# Antibody swaps against an Erysipelotrichales alpha/beta hydrolase

Target, an alpha/beta hydrolase sequence from Erysipelotrichales: MDWVVNELKPMIDQKYRTIPFRECTGIGGSSMGGLMAFYTVIRYNQLFSKAACLSPALSLCIHQLQEEMNHHDLNKDTRVYWSFGTGEVSNVQFFLKNIQLFNDEIVRREAQSYIHIVRNGGHNEATWGKQNQLYFDVLWK

Starting Fv, with heavy (HC) and light (LC) chains each numbered sequentially: VH: QVQLVETGGGLVQPGGSLRLSCEASEITLRKYMMTWVRQAPGKGLEWVSLIYGRSRQYLSDSLKGRFTVSRDNSKNTMNLEMNSLRAGDTAVYYCARYSPSIYSGLDVWGQGTTVTVSS VL: AIQLTQSPSSLSASVGDRVTITCQATHDFVTSINWYQQKPGKAPKLLIYDVSKLYTGVPSRFSGSGFGTTFTFTISSLQPEDIATYFCHQRLFYISIFGPGTKVEIK

Folding the sequences together gives this model.
């Protein structure tokens, strides 16, 4: 997490300061990349309008993510896609509660948030690869 | 004190329509996750609908196509439009608010309004 | 679809008795459980949220616990004013699911 913040932030701040490209700019990933996708759309919302957050590792930095949301505006045209497989872990309710926490805040700010629960899906590329068309449709249509 | 008041209940024939309203005091409904819950005589609680955020509306699967939930921000009311009513829709209809706290339940309920569908 | 069950459907107990009600999910991803009290002719009142947290003003004789798919609600010492029907409830994102209720009476 700290690596991404310390290395990604300076590069994004330098390259992506123009508003005209925001509508076309999204980020996506799985596991740690899903966490990074969400962090990026929050912290750099002036540059990124869309995030696909697959099986995101939110539990690693819940409070840091909440802090970032408290310090940044969220444009109402922002779209976030979440997914989580019920076969990924034994304590799946903990991870779904974390996603629900951020889903609720995004919707409270009148932006768009979508959740896809994959019944029996694992923490793997097979689960994530099946969703390519779905999250593209949700985020870009 | 935060209060929710339901109105619009009454007697209606099968196939008829009713519109229920929930008016809130001391809160702005747009800021909260708001729900309709019904209870048939002698039965349990049944979720009907939810409205949240700018334009998010959800209905129970069994009621889609017959019921519509909406919010009038200028009047600070939540509405339930019920069409093609059946005897099985006879119930007390409550509006309720999800607590603003994380993972909280429905902390504020109205008194309910009674809908009776009878020939 | 996703359901909650409750047991027993009704019970009678004496003042001072410990009362336990069980809520069981038919699905394996239960995020949280809330408990409500409903007296005849009245709207439900929230007692317990997020499995075990007492709502403001609720007497300490009420408690909740559980994990996975099985959750319990306990009245440690039943009082006359506790005559009511008790419901468990889950919110899962945009949907709400209620248990069928447990009617509690005093002998």
């Amino acid at each position: 997490m700290d690596w991404v913040v310390n290395e990604l932030k300076p590069m994004i701040d330098q390259k992506y300061r123009t508003i005209p490209f925001r509508e076309c700019t999204g980020i996506g990933g799985s596991s740690m990349g899903g966490l990074m996708a969400f962090y990026t759309v929050i912290r750099y919302n002036q540059l990124f309008s869309k995030a696909a957050c697959l099986s995101p590792a939110l539990s690693l930095c819940i409070h840091q993510l909440q802090e970032e949301m408290n310090h940044h505006d969220l444009n109402k045209d922002t779209r976030v896609y979440w997914s989580f497989g019920t076969g990924e872990v034994s304590n799946v309710q903990f991870f779904l509660k974390n996603i629900q926490l951020f889903n609720d805040e995004i919707v409270r700010r009148e932006a768009q948030s979508y959740i896809h629960i994959v019944r029996n899906g694992g923490h793997n590329e097979a689960t994530w690869g099946k969703q390519n068309q779905l999250y593209f449709d949700v985020l870009w249509k | 004190q935060v209060q929710l008041v339901e109105t619009g209940g009454g007697l209606v024939q099968p196939g008829g329509s009713l519109r229920l309203s929930c008016e809130a005091s001391e809160i702005t409904l747009r800021k909260y996750m708001m729900t309709w819950v019904r209870q048939a005589p002698g039965k349990g609680l049944e979720w009907v609908s939810l409205i949240y955020g700018r334009s998010r509306q959800y209905l129970s699967d069994s009621l889609k196509g017959r019921f519509t939930v909406s919010r009038d921000n200028s009047k600070n009311t939540m509405n339930l439009e019920m069409n093609s009513l059946r005897a099985g829709d006879t119930a007390v209809y409550y509006c309720a608010r999800y607590s603003p706290s994380i993972y909280s339940g429905l902390d504020v309920w109205g008194q309910g309004t009674t809908v009776t569908v009878s020939s | 679809a996703i359901q909650l069950t409750q047991s027993p459907s009704s019970l009678s107990a004496s003042v001072g008795d410990r009362v336990t009600i069980t809520c069981q999910a038919t699905h394996d991803f239960v995020t949280s459980i809330n408990w409500y009290q409903q007296k005849p002719g009245k709207a439900p009142k929230l007692l317990i949220y997020d499995v075990s947290k007492l709502y403001t003003g609720v007497p300490s004789r009420f408690s909740g616990s559980g994990f996975g798919t099985t959750f319990t609600f306990t009245i440690s010492s039943l009082q006359p004013e506790d005559i009511a029907t008790y419901f468990c409830h889950q919110r899962l994102f945009y949907i709400s699911i209620f248990g069928p209720g447990t009617k509690v009476e005093i002998k």

All structures and outcomes here are computed predictions, and binding has not been measured.

## Variant 1: HC Q57R and I102P

What happens with Q to R at HC position 57 and I to P at HC position 102? Q57 has no steady target contact, and I102 grazes target L101.

Result: Predicted affinity is essentially unchanged, so the starting design remains the running best. Neither new residue makes steady contact, though HC Y103 now packs against target D104.

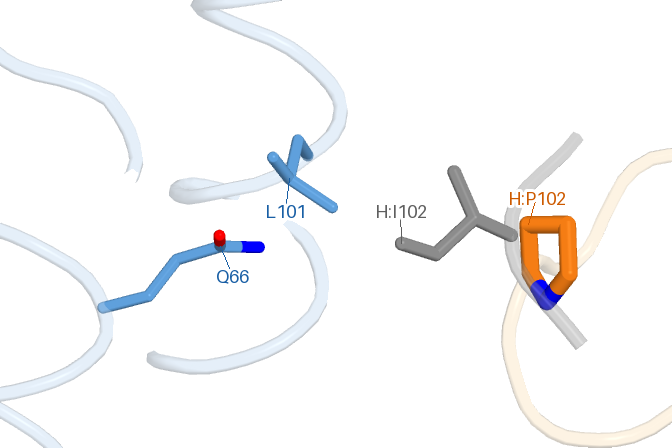
HC I102P near target Q66 and L101, with the old side chain gray, the new one orange and the target blue. Throughout, dashed lines are the polar contacts of just the one model drawn; some don't hold up in repeat predictions, and the text doesn't count them.

## Variant 2: HC Y58Q

Does Y to Q at HC position 58 matter? This CDR-H2 tyrosine has no steady target contact.

Result: The variant comes out ahead in the prediction and becomes the running best. Q58 also lacks steady contact, but LC Y94 gains a hydrogen bond to target N103, suggesting an indirect effect.

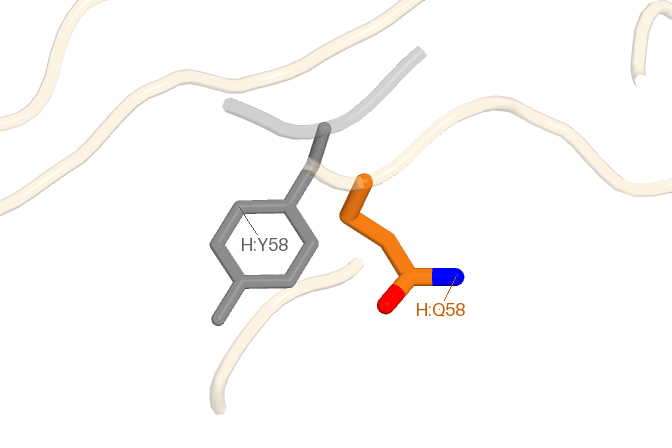
HC Y58Q, with no target residue close enough to draw.

## Variant 3: LC V30Y

What does V to Y at LC position 30 do? The CDR-L1 valine brushes target Q93.

Result: The swap is predicted to diminish binding and is dropped. Y30 packs against Q93, but LC Y94 loses its hydrogen bonds to target N103 and S113. The larger ring may disturb how the LC sits.

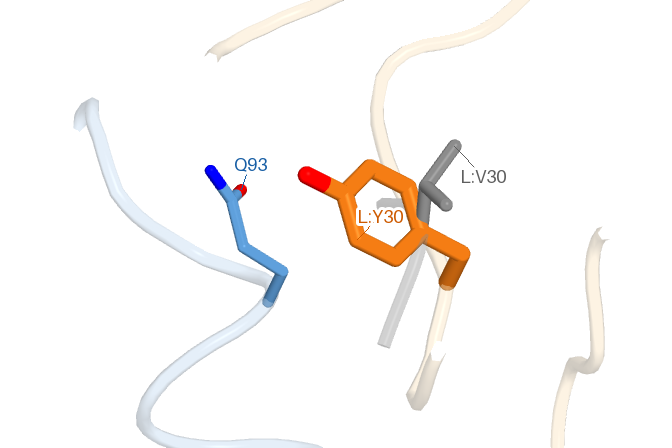
LC V30Y beside target Q93.

## Variant 4: HC I102P and LC T31V

How does I to P at HC position 102 fare alongside T to V at LC position 31? I102 currently lacks steady contact, while T31 rests against target L96 and K97.

Result: Predicted affinity increases, making this the running best. P102 packs against target L101, and HC Y103 gains a hydrogen bond to the K97 backbone. V31 keeps threonine's partners and may better suit their nonpolar surfaces, though neither swap is tested alone.

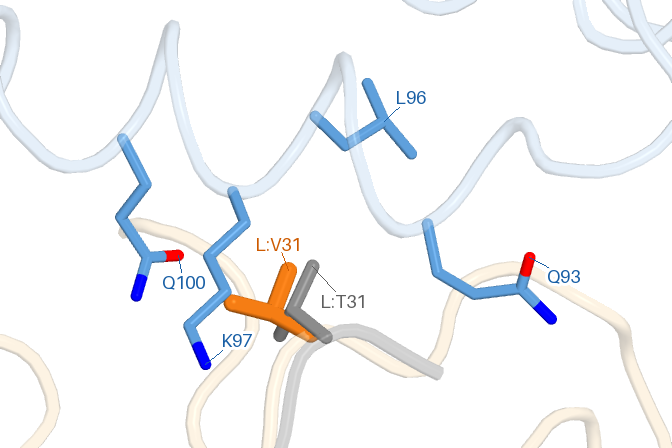
LC T31V among target Q93, L96, K97 and Q100.

## Variant 5: HC R30S

What follows from R to S at HC position 30? The arginine forms a salt bridge with target E110 and lies near the like-charged K76.

Result: The prediction is about level, and the running best stands. S30 makes no steady contact. Relief from repulsion may offset the lost bridge.

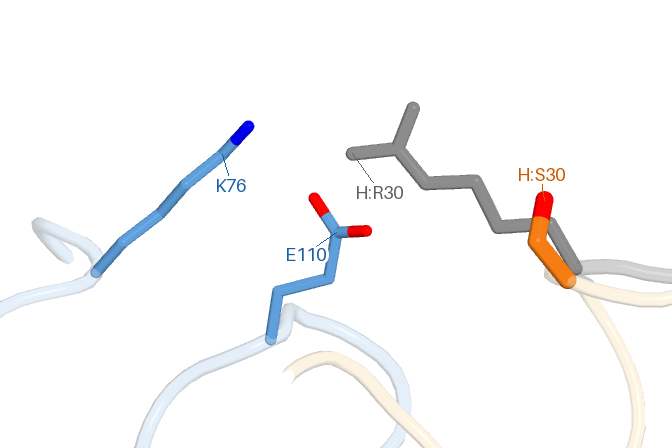
HC R30S near target K76 and E110.

## Variant 6: LC D50I and Y94L

What about D to I at LC position 50 with Y to L at LC position 94? D50 forms a salt bridge with target K97. Y94 packs against target V107 and hydrogen-bonds to N103 and the S113 backbone.

Result: The variant is predicted to bind far worse and is set aside. I50 has no steady partner, and L94 keeps only the V107 packing. Losing polar bonds at both sites is the likely cost.

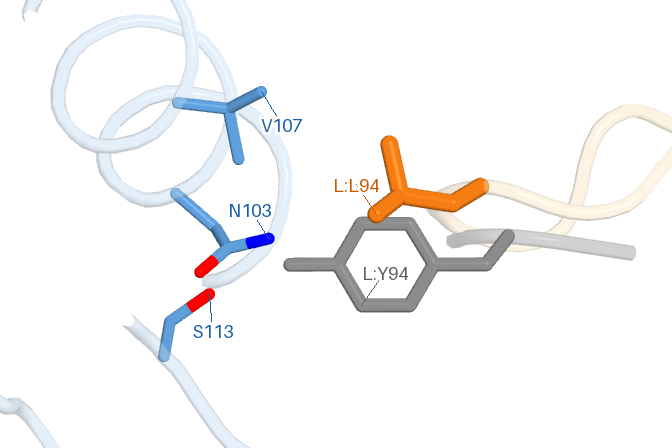
LC Y94L near target N103, V107 and S113.

## Variant 7: HC G53E and LC R91K

How do G to E at HC position 53 and R to K at LC position 91 play out? G53 skims target V107 and E110, while R91 forms a salt bridge with target D104.

Result: Predicted affinity decreases, so neither swap stays. K91 keeps the bridge and E53 adds one with target R108, but HC Y52 and R56 lose hydrogen bonds to the target backbone, and HC R30 loses its bridge. Glutamate may crowd CDR-H2, or lysine may anchor less well.

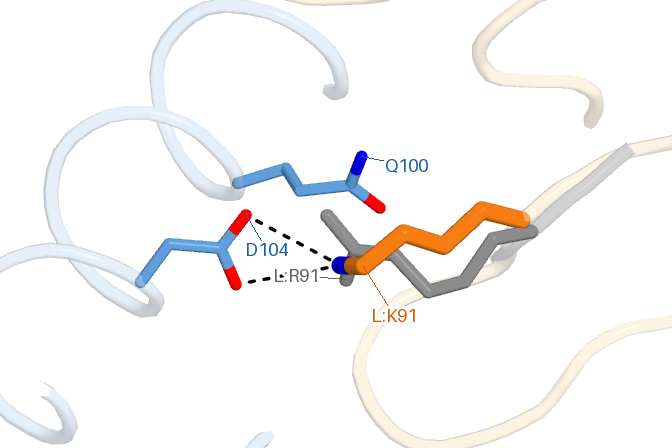
LC R91K beside target Q100 and D104.

## Variant 8: HC G53D and LC Y94L

What if G to D at HC position 53 accompanies Y to L at LC position 94? G53 grazes target V107 and E110, and Y94 engages target N103, V107 and S113.

Result: This pair comes out far behind in the prediction and is discarded. D53 makes only glancing contact and L94 nothing steady. The missing tyrosine, shared with variant 6, is a plausible cause.

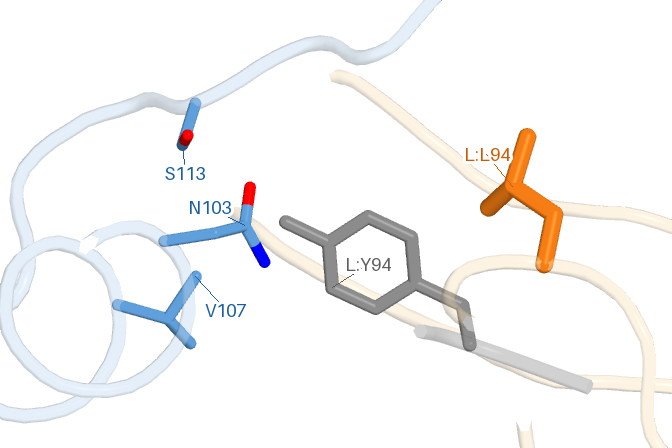
LC Y94L with target N103, V107 and S113.

## Variant 9: HC K31G and Y103H

What comes of K to G at HC position 31 and Y to H at HC position 103? K31 brushes target R108. Y103, in CDR-H3, packs against target K97 and L101 and hydrogen-bonds to the K97 backbone.

Result: Together the swaps are predicted to boost binding, giving a new running best. H103 keeps the packing without the hydrogen bond, and G31 grazes R108 and E110. HC R56 gains a hydrogen bond to target Q112, while HC Y52 loses its hold on D104 and R108. Removing a positive charge near R108 may help, but the credit cannot be divided.

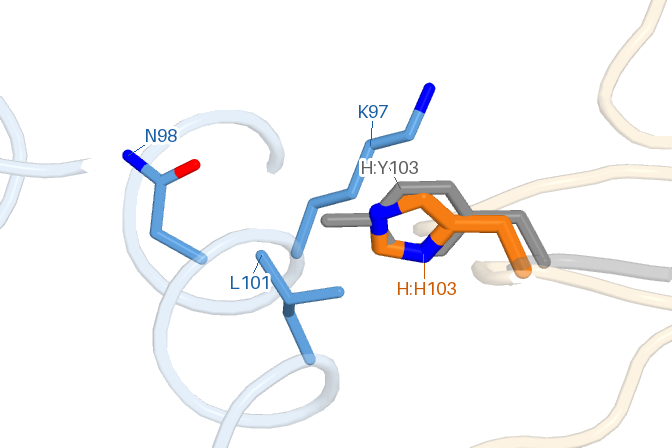
HC Y103H near target K97, N98 and L101.

## Variant 10: HC H103E and LC R91S

What is the effect of H to E at HC position 103 with R to S at LC position 91? H103 lies against target K97 and L101, and R91 pairs with target D104.

Result: Predicted affinity decreases sharply, and the running best is retained. No reliable binding arrangement emerges, so new contacts cannot be read. Losing both ring packing and a salt bridge could be responsible.

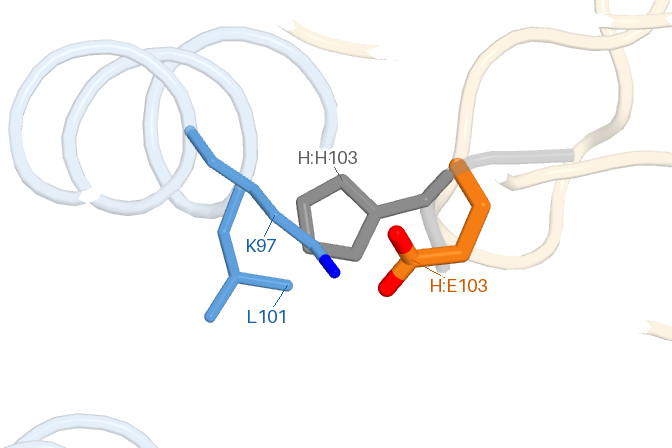
HC H103E with target K97 and L101.

## Variant 11: HC G53A and LC Y94F

Where do G to A at HC position 53 and Y to F at LC position 94 lead? G53 skims target V107 and E110, while Y94 packs against V107 and hydrogen-bonds to N103 and S113.

Result: The variant is predicted to bind worse and is not kept. A53 makes only light contact. F94 packs against N103 and V107 but lacks the hydrogen-bonding hydroxyl, a likely cost, though alanine may contribute.

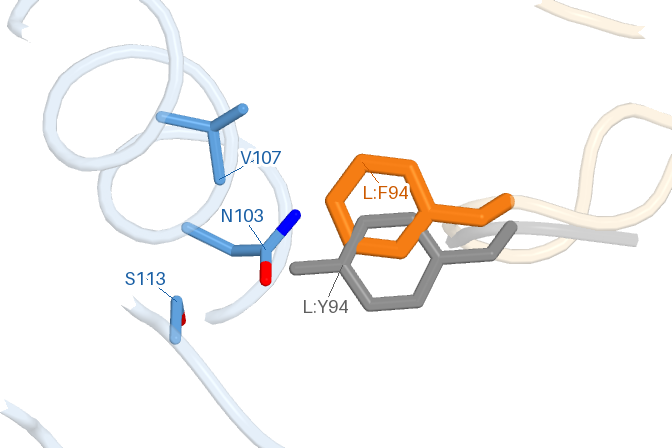
LC Y94F beside target N103, V107 and S113.

## Variant 12: HC R30S and LC L92S

How does R to S at HC position 30 combine with L to S at LC position 92? R30 pairs with target E110 near K76, and L92 brushes target Q100 and I117.

Result: The combination comes out behind in the prediction and is dropped. S30 lacks steady contact, and S92 only grazes Q100. R30S was neutral on an earlier design, so suspicion falls on L92S, although its sparse contacts explain little.

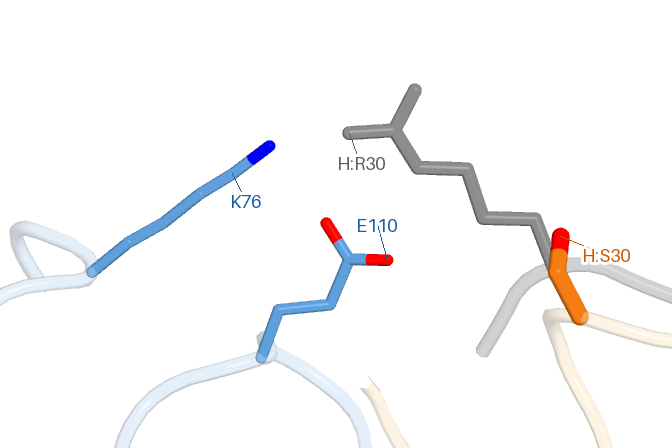
HC R30S with target K76 and E110.

## Variant 13: LC Y94R

What does Y to R at LC position 94 do alone? The CDR-L3 tyrosine contacts target N103, V107 and S113.

Result: The swap is predicted to diminish binding greatly, leaving the running best in place. R94 finds no steady partner. A flexible, charged side chain apparently cannot replace the ring and its hydroxyl.

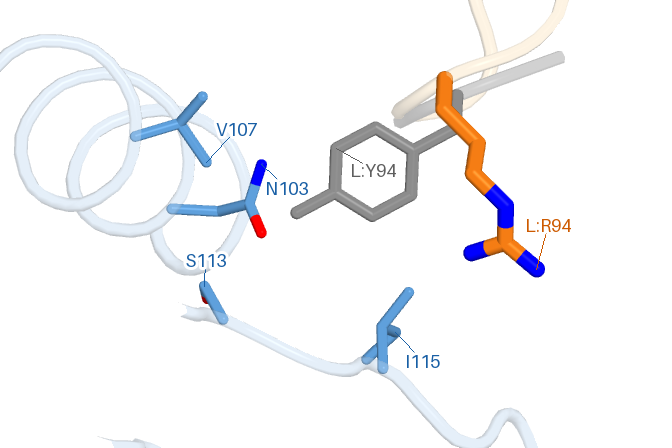
LC Y94R near target N103, V107, S113 and I115.

## Variant 14: HC R56L and LC R91E

What happens with R to L at HC position 56 and R to E at LC position 91? R56 packs against and hydrogen-bonds to target Q112, while R91 pairs with target D104.

Result: Predicted affinity decreases steeply, and both swaps are discarded. The antibody shifts, with L56 against target V107 and E91 lacking steady contact. Repulsion from D104 is plausible, but the lost Q112 bond may also matter.

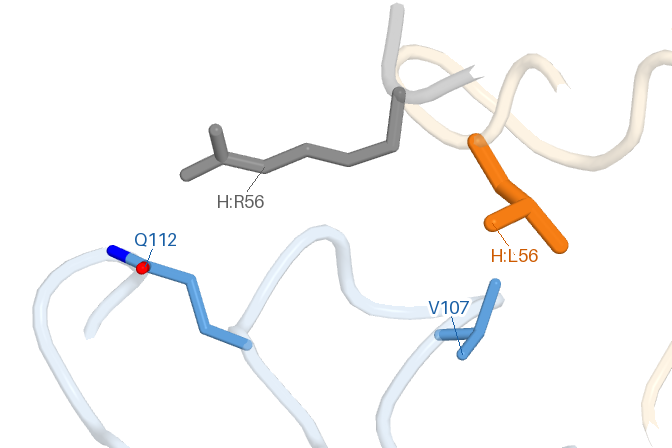
HC R56L near target V107 and Q112.

## Variant 15: HC G53N and LC Y94H

How do G to N at HC position 53 and Y to H at LC position 94 fare? G53 grazes target V107 and E110, and Y94 engages target N103, V107 and S113.

Result: The variant is predicted to bind far worse and is not adopted. N53 hydrogen-bonds to the backbone of target A111, but H94 merely brushes target I115. Histidine may be too short to reach tyrosine's partners.

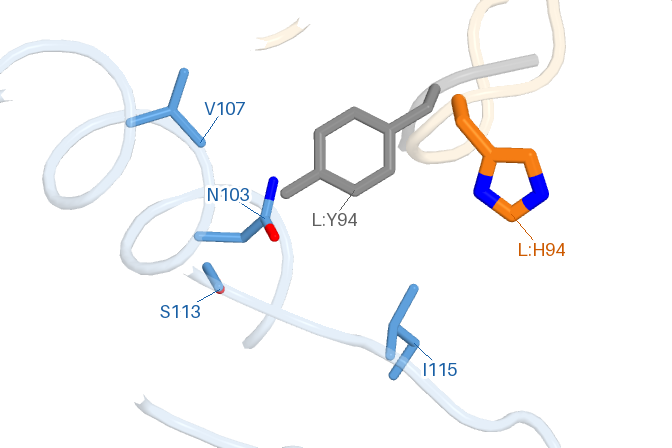
LC Y94H near target N103, V107, S113 and I115.

## The final design

Variant 9 is the overall best, carrying HC K31G, Y58Q, I102P and Y103H with LC T31V. It is predicted to bind far better than the start, with a confidently modelled interface.

Final sequences: VH: QVQLVETGGGLVQPGGSLRLSCEASEITLRGYMMTWVRQAPGKGLEWVSLIYGRSRQQLSDSLKGRFTVSRDNSKNTMNLEMNSLRAGDTAVYYCARYSPSPHSGLDVWGQGTTVTVSS VL: AIQLTQSPSSLSASVGDRVTITCQATHDFVVSINWYQQKPGKAPKLLIYDVSKLYTGVPSRFSGSGFGTTFTFTISSLQPEDIATYFCHQRLFYISIFGPGTKVEIK

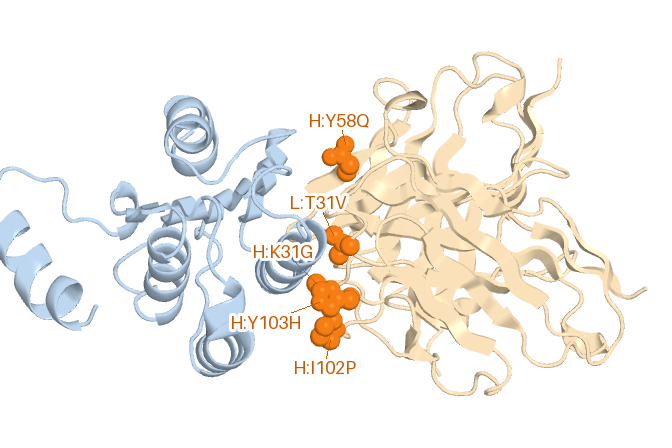
The final complex, with the target pale blue, the binder pale orange and changed side chains as orange spheres.

## What this target wants

The predictions favor a binder centered on the target's helical surface from L96 to V107. The clearest preference is tyrosine at LC 94, packing against V107 and hydrogen-bonding to N103 and the S113 backbone. They also favor complementary charges, with LC D50 facing K97 and LC R91 facing D104, although these were changed only in pairs of swaps.

Nonpolar and ring side chains supply the packing: LC F29 and V31 at target L96, LC F93 around I99 and I115, and HC P102 and H103 at L101. At the edge, HC R56 hydrogen-bonds to Q112, while HC R30's bridge to E110 appears dispensable.

The predictions argue against replacing LC Y94, putting a bulky ring at LC 30, or removing the positive charge at LC 91. Glycine remains the cautious choice at HC 53, since every replacement falls behind, though always alongside another swap.